# Mutating a minibinder against an XRE family transcriptional regulator

The target is an XRE family transcriptional regulator from Pseudomonadaceae.

Target sequence: MSATDLPKKLDELLGSGMTYKAIAERAKCDVSTVFRIRNGQISNPSYVAGTAIDQMHAELTKNGKQSLKKSAA

Starting binder: SPELERLISELFSKVGDVLEKAEKEMEGLPQKEKIKVAKKSMKEVLKILAKYSKKFDKLSKESKREGKKTVAKLRDMSKEFLQDLLNN

Modelled complex:
């Protein structure tokens, strides 16, 4: 897992309209932890958090329209 | 500039501490009390930003501009963060 790209990935997720709260729920961490990762203040985020952020970002950048409908309820 | 980078890192850390405390203080509170915590926390953030803005004034023109941009960005991010905590 690479921590060096997580701030940029979070900037893109937030810029796409996701909230800190929504990201934190999927990353299974505090909302303030997402804020700190975004600012590069956490050098080794948890495996769960880093993996979740990577996955959310991959869904955002993937060439599939269905990534936008993943949790529509 | 190493001094600029150090000040920016310190600034992010201090603001992060305030916002983390705000998140924990809001847990289990009714909405009116959450709003009070958010207002108090934003005041604390603004005081920290003003302090670091003055520190950036002592640096080169280039570093001062970058520091001031960081202050403005962090002010907006802190507002967004606190508003997000207030929305369910």
């Amino acid at each position: 897992m690479s921590a060096t790209d997580l701030p940029k990935k979070l900037d893109e997720l937030l810029g796409s309209g996701m909230t800190y709260k929504a990201i934190a729920e999927r990353a299974k961490c505090d909302v303030s932890t997402v804020f700190r990762i975004r600012n590069g203040q956490i050098s080794n985020p948890s495996y769960v958090a880093g993996t979740a952020i990577d996955q959310m970002h991959a869904e955002l950048t993937k060439n599939g329209k269905q990534s936008l409908k993943k949790s529509a309820a | 500039s190493p001094e600029l980078e150090r000040l920016i890192s310190e600034l992010f850390s201090k603001v992060g501490d305030v916002l983390e405390k705000a998140e924990k203080e809001m847990e289990g509170l009714p909405q009116k009390e959450k709003i009070k915590v958010a207002k108090k926390s934003m005041k604390e953030v603004l005081k920290i930003l003003a302090k670091y803005s003055k520190k950036f004034d002592k640096l080169s023109k280039e570093s001062k501009r970058e520091g001031k941009k960081t202050v403005a960005k962090l002010r907006d991010m802190s507002k967004e963060f606190l508003q997000d905590l207030l929305n369910n």

All structures and binding effects here are computed rather than measured, and may be mistaken.

## E to D at position 20

Q: Is E to D at position 20 expected to be affinity-enhancing or affinity-reducing?

A: Expected to be reducing. In binder helix 1, E20 rests against target S32 and forms a salt bridge with target R36. The shorter D20 hydrogen-bonds to S32, but loses the bridge and sits near the target's negative D30, probably a poor trade. The starting design remains the current lead.

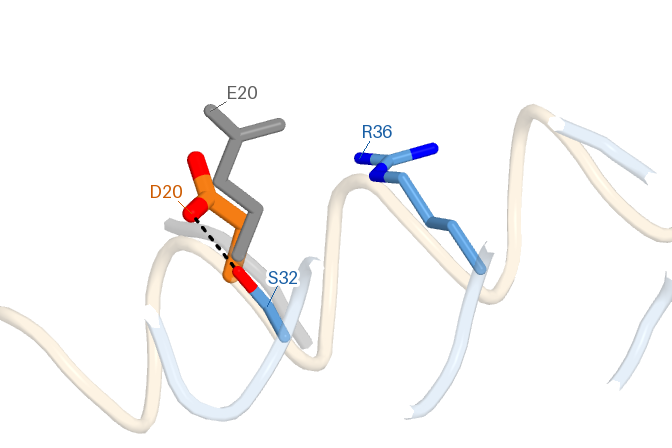
E to D at position 20, with the old side chain gray, the new one orange, and target S32 and R36 blue. Each close-up shows one of several predicted models, with close polar atoms joined by dashes; the text counts only contacts that most of the models share.

## L to Y at position 19, F to Y at position 81

Q: Do L to Y at position 19 and F to Y at position 81 weaken or strengthen the binder's grip?

A: They greatly weaken the predicted grip. Binder L19 and F81 both touch target F35, and F81, in helix 3, also meets target Y20, V31 and S32. The added hydroxyls may not fit this largely nonpolar patch, but the variant cannot be placed reliably, and neither mutation can be singled out.

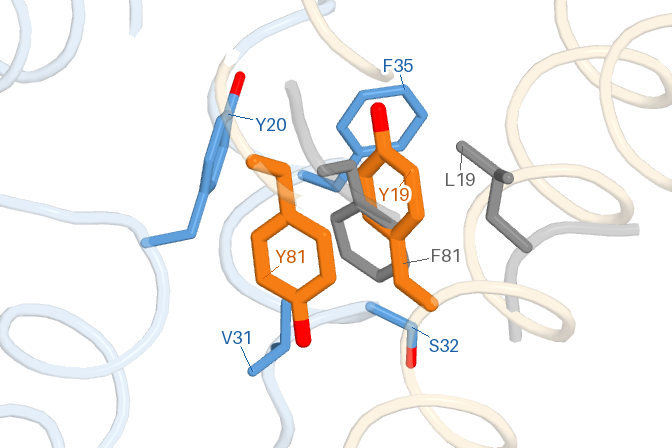
L to Y at position 19 and F to Y at position 81, with target Y20, V31, S32 and F35.

## K to E at position 73, D to E at position 84

Q: What verdict would you give K to E at position 73 plus D to E at position 84?

A: Unfavourable; predicted binding goes down. In binder helix 3, position 73 makes no lasting contact either way. Binder E84 keeps aspartate's contact with target T19 and hydrogen bonds to the backbone of target Y20 and K21, and adds packing against Y20. However, binder V15 loses target F35. The longer side chain may shift the binder, though the charge reversal could also matter.

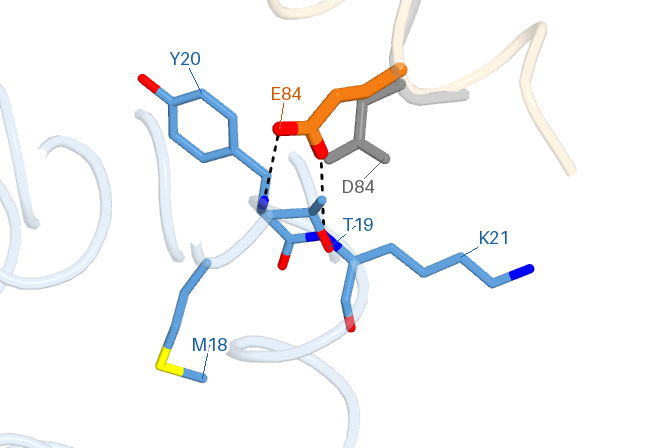
D to E at position 84, with target M18, T19, Y20 and K21.

## D to M at position 84

Q: Is it true that D to M at position 84 would leave binding unaffected?

A: No, predicted binding drops sharply, and no dependable bound arrangement emerges. Methionine cannot replace the hydrogen bonds from binder D84 to the target backbone at Y20 and K21, which suggests that they anchor helix 3.

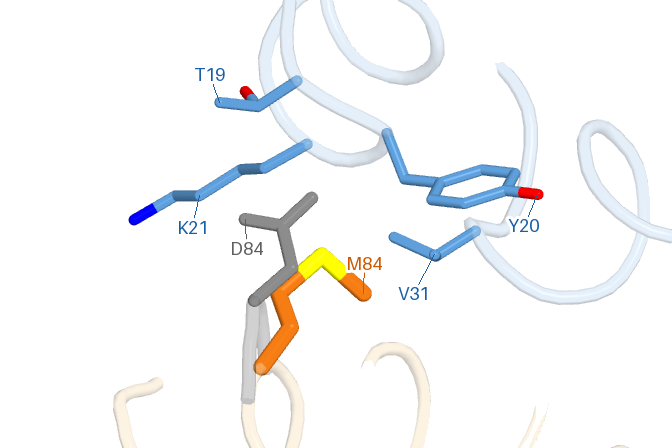
D to M at position 84, with target T19, Y20, K21 and V31.

## K to R at position 73

Q: Is K to R at position 73 likely to strengthen binding?

A: Yes, binding is predicted to improve. Both side chains are positive and neither touches the target consistently, so the contacts do not explain the gain. This variant becomes the current lead, carrying R73 forward.

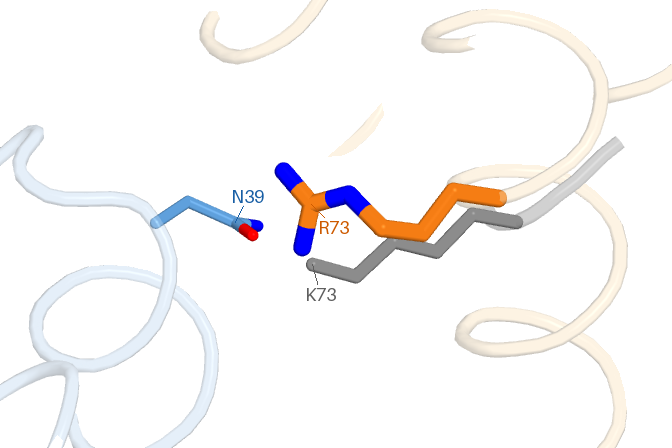
K to R at position 73, with target N39.

## F to R at position 12, M to Q at position 77

Q: Are F to R at position 12 and M to Q at position 77 expected to enhance or reduce affinity?

A: Expected to enhance it. In binder helix 1, R12 keeps phenylalanine's contacts with target N39 and Q41, adding G40 and a hydrogen bond to the N39 backbone. In helix 3, binder Q77 keeps methionine's contacts with target F35 and R38 and also hydrogen-bonds to N39, which binder L74 now touches too. Polar partners seem to suit this polar edge, though neither mutation is tested alone. Both join the current lead.

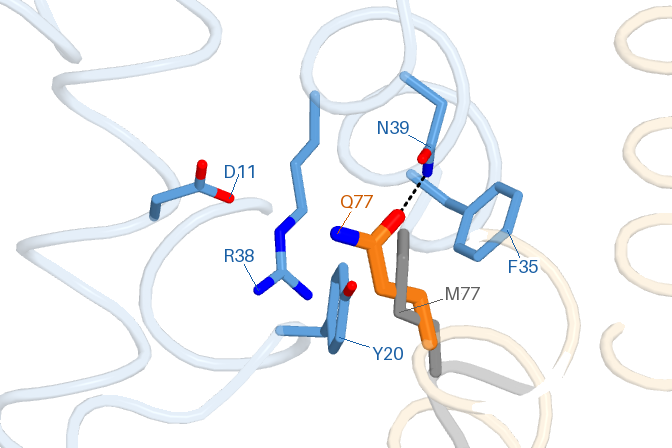
M to Q at position 77, with target residues including F35, R38 and N39.

## K to R at position 39

Q: Does K to R at position 39 weaken or strengthen the binder's grip?

A: Neither; the predicted grip is essentially unchanged. This position in binder helix 2 keeps its charge and has no regular target partner before or after. The current lead keeps lysine.

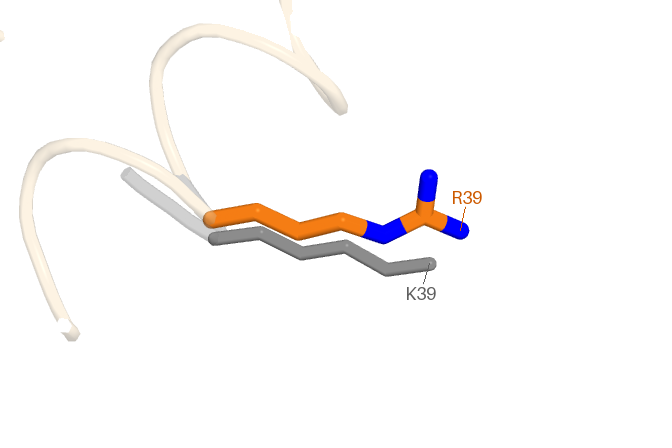
K to R at binder position 39, with no target residue near enough to draw.

## E to D at position 27, K to A at position 32

Q: What verdict would you give E to D at position 27 plus K to A at position 32?

A: Neutral; predicted binding is flat. Neither position 27, in a binder loop, nor position 32, in helix 2, engages the target steadily in either form. Binder N88 gains a contact with target T19 without evident benefit. Neither mutation is kept.

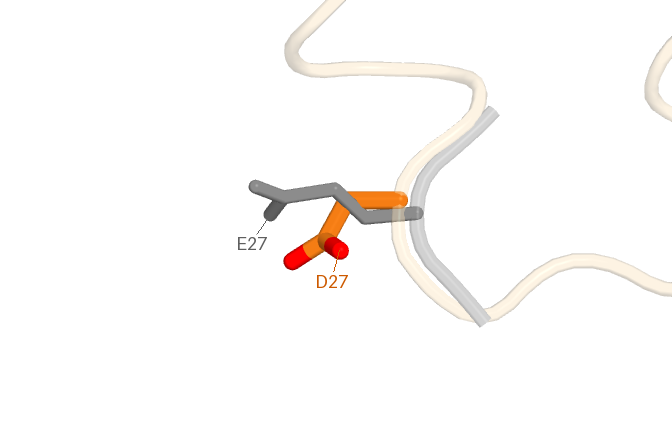
E to D at position 27, with no target residue within drawing range.

## D to L at position 84

Q: Is it true that D to L at position 84 would leave binding unaffected?

A: No, predicted binding falls steeply. Leucine still touches target Y20, but loses aspartate's hydrogen bond to that backbone and its contact with target T19. Binder L74 also loses target F35. As with methionine, nonpolar bulk appears to be no substitute for a hydrogen-bond acceptor.

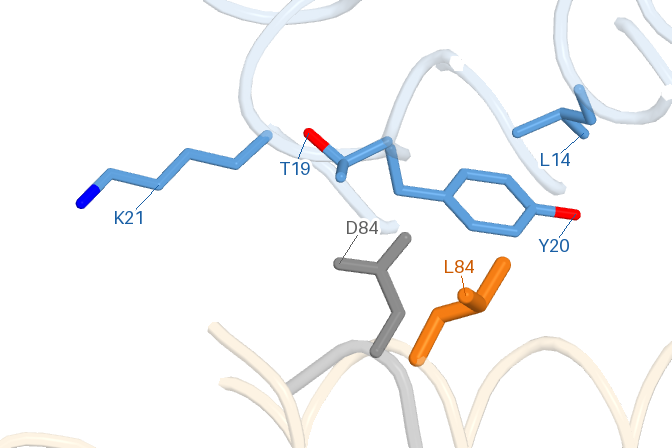
D to L at position 84, with target L14, T19, Y20 and K21.

## R to I at position 12, F to D at position 81

Q: Are R to I at position 12 and F to D at position 81 likely to strengthen binding?

A: No, they are predicted to weaken it greatly. Binder I12 still meets target N39 and Q41, but loses G40 and the backbone hydrogen bond. The small, charged D81 only grazes the target patch that phenylalanine covers, and binder L74 loses target N39. These combined losses apparently outweigh gains that include hydrogen bonds from binder S9 and N88 to target Q41 and K21, respectively.

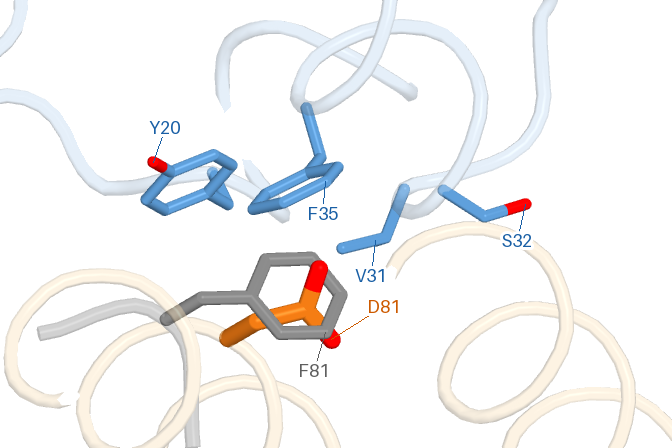
F to D at position 81, with target Y20, V31, S32 and F35.

## T to L at position 70

Q: Is T to L at position 70 expected to be affinity-enhancing or affinity-reducing?

A: Expected to be neither. This site in binder helix 3 holds no persistent target contact with either residue, so the extra nonpolar surface presumably goes unused. The current lead keeps threonine.

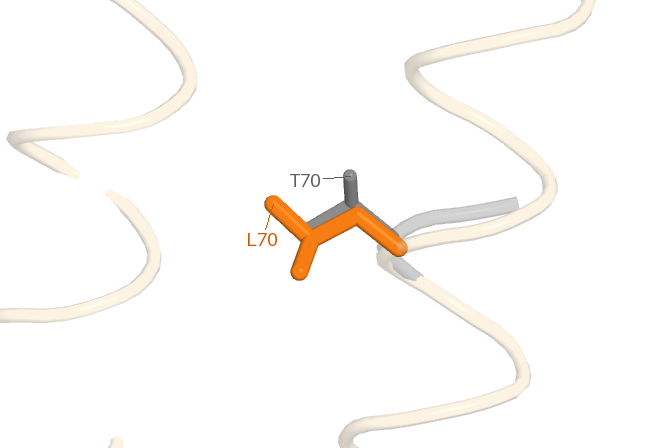
T to L at position 70, with no target residue close enough to show.

## L to Y at position 19, L to T at position 74

Q: Do L to Y at position 19 and L to T at position 74 weaken or strengthen the grip?

A: They weaken the modelled grip severely, leaving the binder's placement uncertain. In the current lead both leucines lie against target F35, and L74 also meets target N39. Tyrosine may crowd F35 while threonine covers too little of it, but their effects cannot be separated.

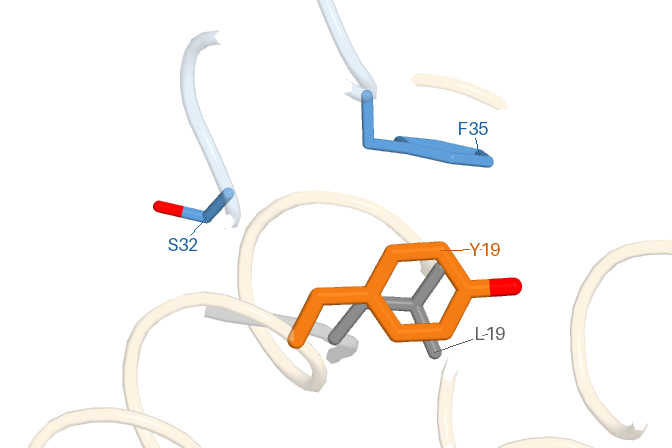
L to Y at position 19, with target S32 and F35.

## F to H at position 81, D to E at position 84

Q: What verdict would you give F to H at position 81 plus D to E at position 84?

A: Strongly unfavourable; predicted binding goes far down, with no trustworthy structure of the complex. Histidine is more polar than binder F81 and may cover target V31 and F35 poorly. Glutamate lengthens the side chain that holds the target's Y20 backbone. Either or both could be responsible.

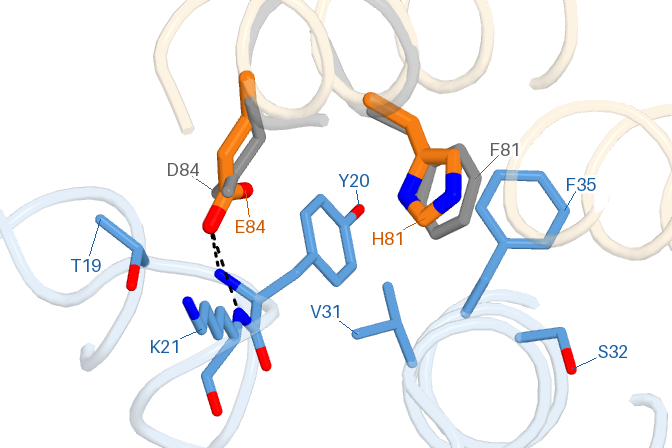
F to H at position 81 and D to E at position 84, with target T19, Y20, K21, V31, S32 and F35.

## F to W at position 81

Q: Is it true that F to W at position 81 would leave binding unaffected?

A: No, a large drop is predicted. Tryptophan keeps phenylalanine's contacts with target Y20, V31, S32 and F35 and adds a hydrogen bond to the V31 backbone. Yet binder R12 loses its packing against target N39 and G40, and binder K24 loses its salt bridge to target D30. The bigger ring may push helix 1 out of position.

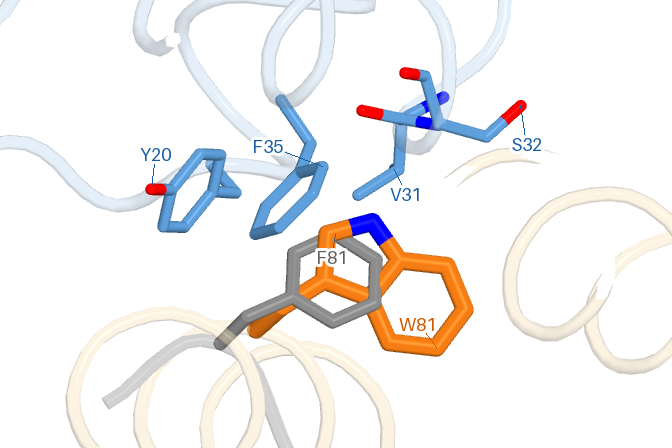
F to W at position 81, with target Y20, V31, S32 and F35.

## L to R at position 74

Q: Is L to R at position 74 likely to strengthen binding?

A: No, predicted binding is much weaker. Arginine keeps contact with target N39 and hydrogen-bonds to it, but gives up leucine's contact with target F35. Binder R12 also loses target G40, and binder K24 its bridge to target D30. Nonpolar cover for F35 seems worth more than the new bond.

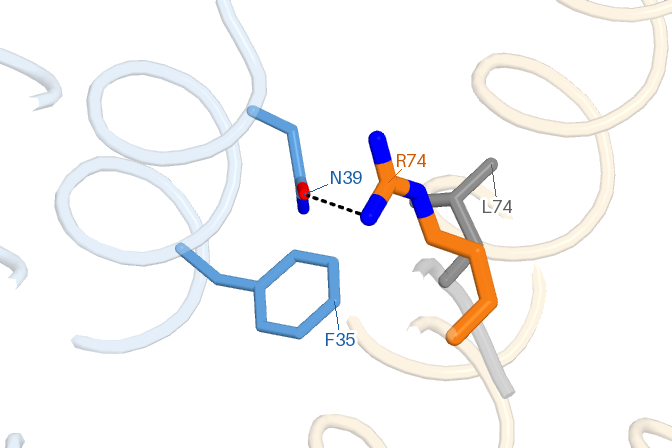
L to R at position 74, with target F35 and N39.

## G to Q at position 16

Q: Is G to Q at position 16 expected to be affinity-enhancing or affinity-reducing?

A: Expected to be strongly reducing. In helix 1, the backbone of binder G16 hydrogen-bonds to target R36. Having no side chain probably permits a close approach that glutamine blocks, although the variant gives no reliable complex to inspect.

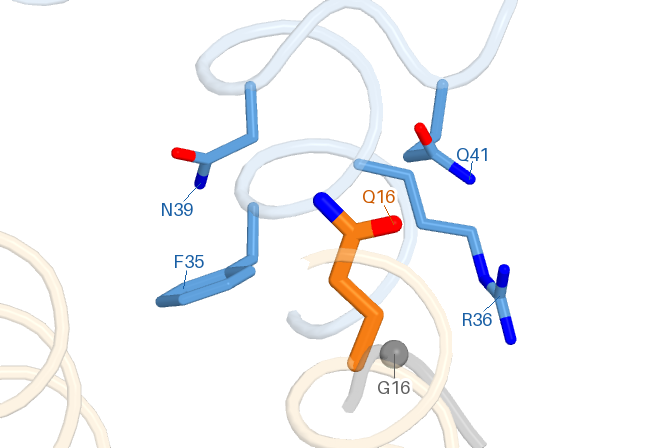
G to Q at position 16, with target F35, R36, N39 and Q41.

## S to P at position 13

Q: Does S to P at position 13 weaken or strengthen the grip?

A: Neither; the computed grip is about the same. Binder S13 only brushes target R36 and Q41, whereas proline settles against Q41. Proline's tendency to strain a helix might offset that contact. The current lead keeps serine.

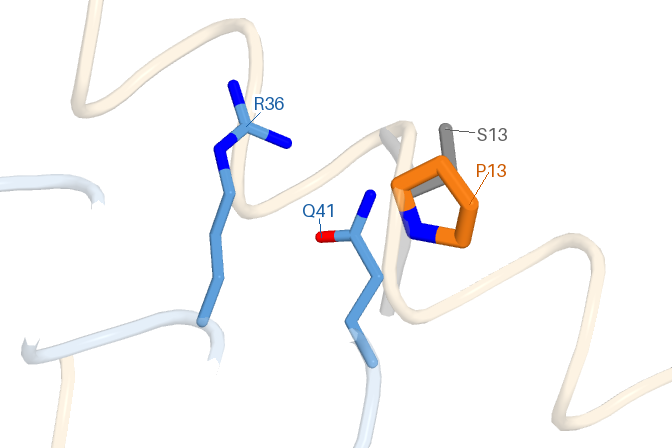
S to P at position 13, with target R36 and Q41.

## S to N at position 9, R to E at position 12

Q: What verdict would you give S to N at position 9 plus R to E at position 12?

A: Unfavourable; predicted binding goes down. Binder position 9, in helix 1, goes from no stable contact to skimming target Q41. Binder E12 touches Q41 and makes a backbone hydrogen bond with it, but loses arginine's hold on target N39 and G40. Binder R73 gains a hydrogen bond to N39, while binder L74 loses target F35 and N39, and binder N88 loses target K21. The lost packing may explain the decline, but neither mutation is isolated.

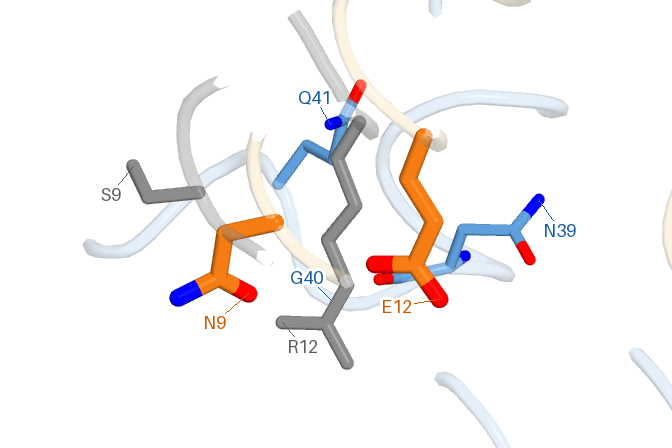
S to N at position 9 and R to E at position 12, with target N39, G40 and Q41.

## E to A at position 23

Q: Is it true that E to A at position 23 would leave binding unaffected?

A: No, predicted binding rises. In helix 1, binder E23 hydrogen-bonds to target S32 and the backbone of V31 and S32, but lies near the target's negative D30. Alanine gives up those bonds and scarcely reaches V31. Binder E20 also ceases to sit near D30, binder K24 loses its bridge to D30, and binder N88 trades target K21 for T19. Relief of charge repulsion plausibly outweighs the lost bonds. A23 joins the current lead.

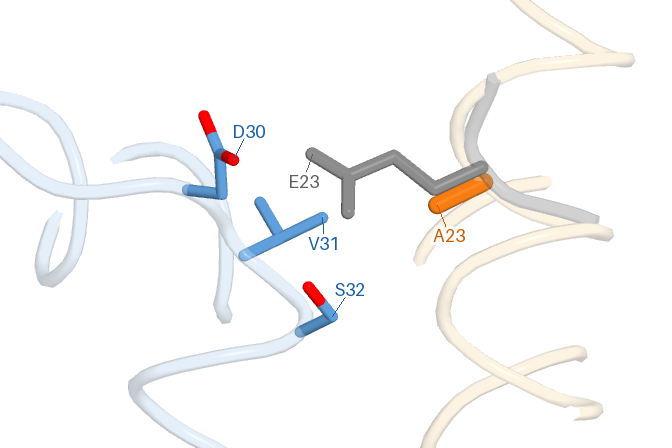
E to A at position 23, with target D30, V31 and S32.

## The resulting design

The best design combines F to R at position 12, E to A at position 23, K to R at position 73 and M to Q at position 77. It is predicted to bind far better than the start, with a confidently modelled interface.

Final sequence: SPELERLISELRSKVGDVLEKAAKEMEGLPQKEKIKVAKKSMKEVLKILAKYSKKFDKLSKESKREGKKTVARLRDQSKEFLQDLLNN

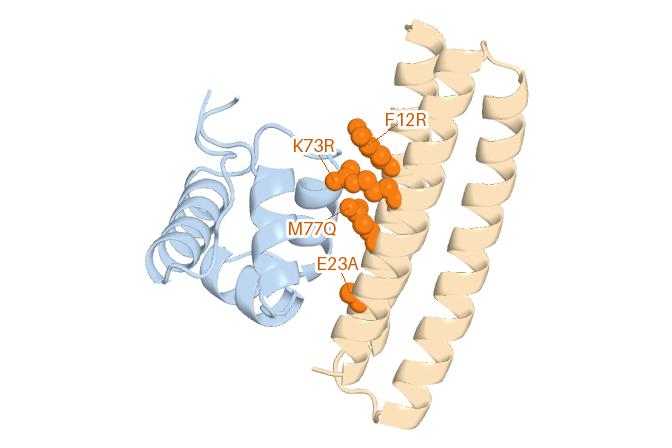
The whole complex, with the target pale blue, the binder pale orange and the side chains that differ from the start as orange spheres.

## What this target wants from a binder

The predictions favour a nonpolar core around target F35 and V31, supplied by binder V15, L19, L74, F81 and L85. Phenylalanine appears to fit position 81 best: tryptophan fares much worse alone, as do tyrosine, histidine and aspartate in paired mutations.

Around that core, they favour aspartate at binder position 84 to hold the target's Y20 backbone, and glycine at 16 to approach target R36. Binder D17 and E20 form salt bridges with R36, and binder E80 with target R38. Binder R12 and Q77 are favoured as a pair, both hydrogen-bonding to target N39, while binder R73 helps for reasons the contacts do not reveal.

The predictions argue against acidic side chains close to target D30, bulk at binder position 16, a shorter acid at 20, arginine at 74 and nonpolar residues at 84. They also warn against gaining a hydrogen bond at the cost of packing elsewhere in the interface.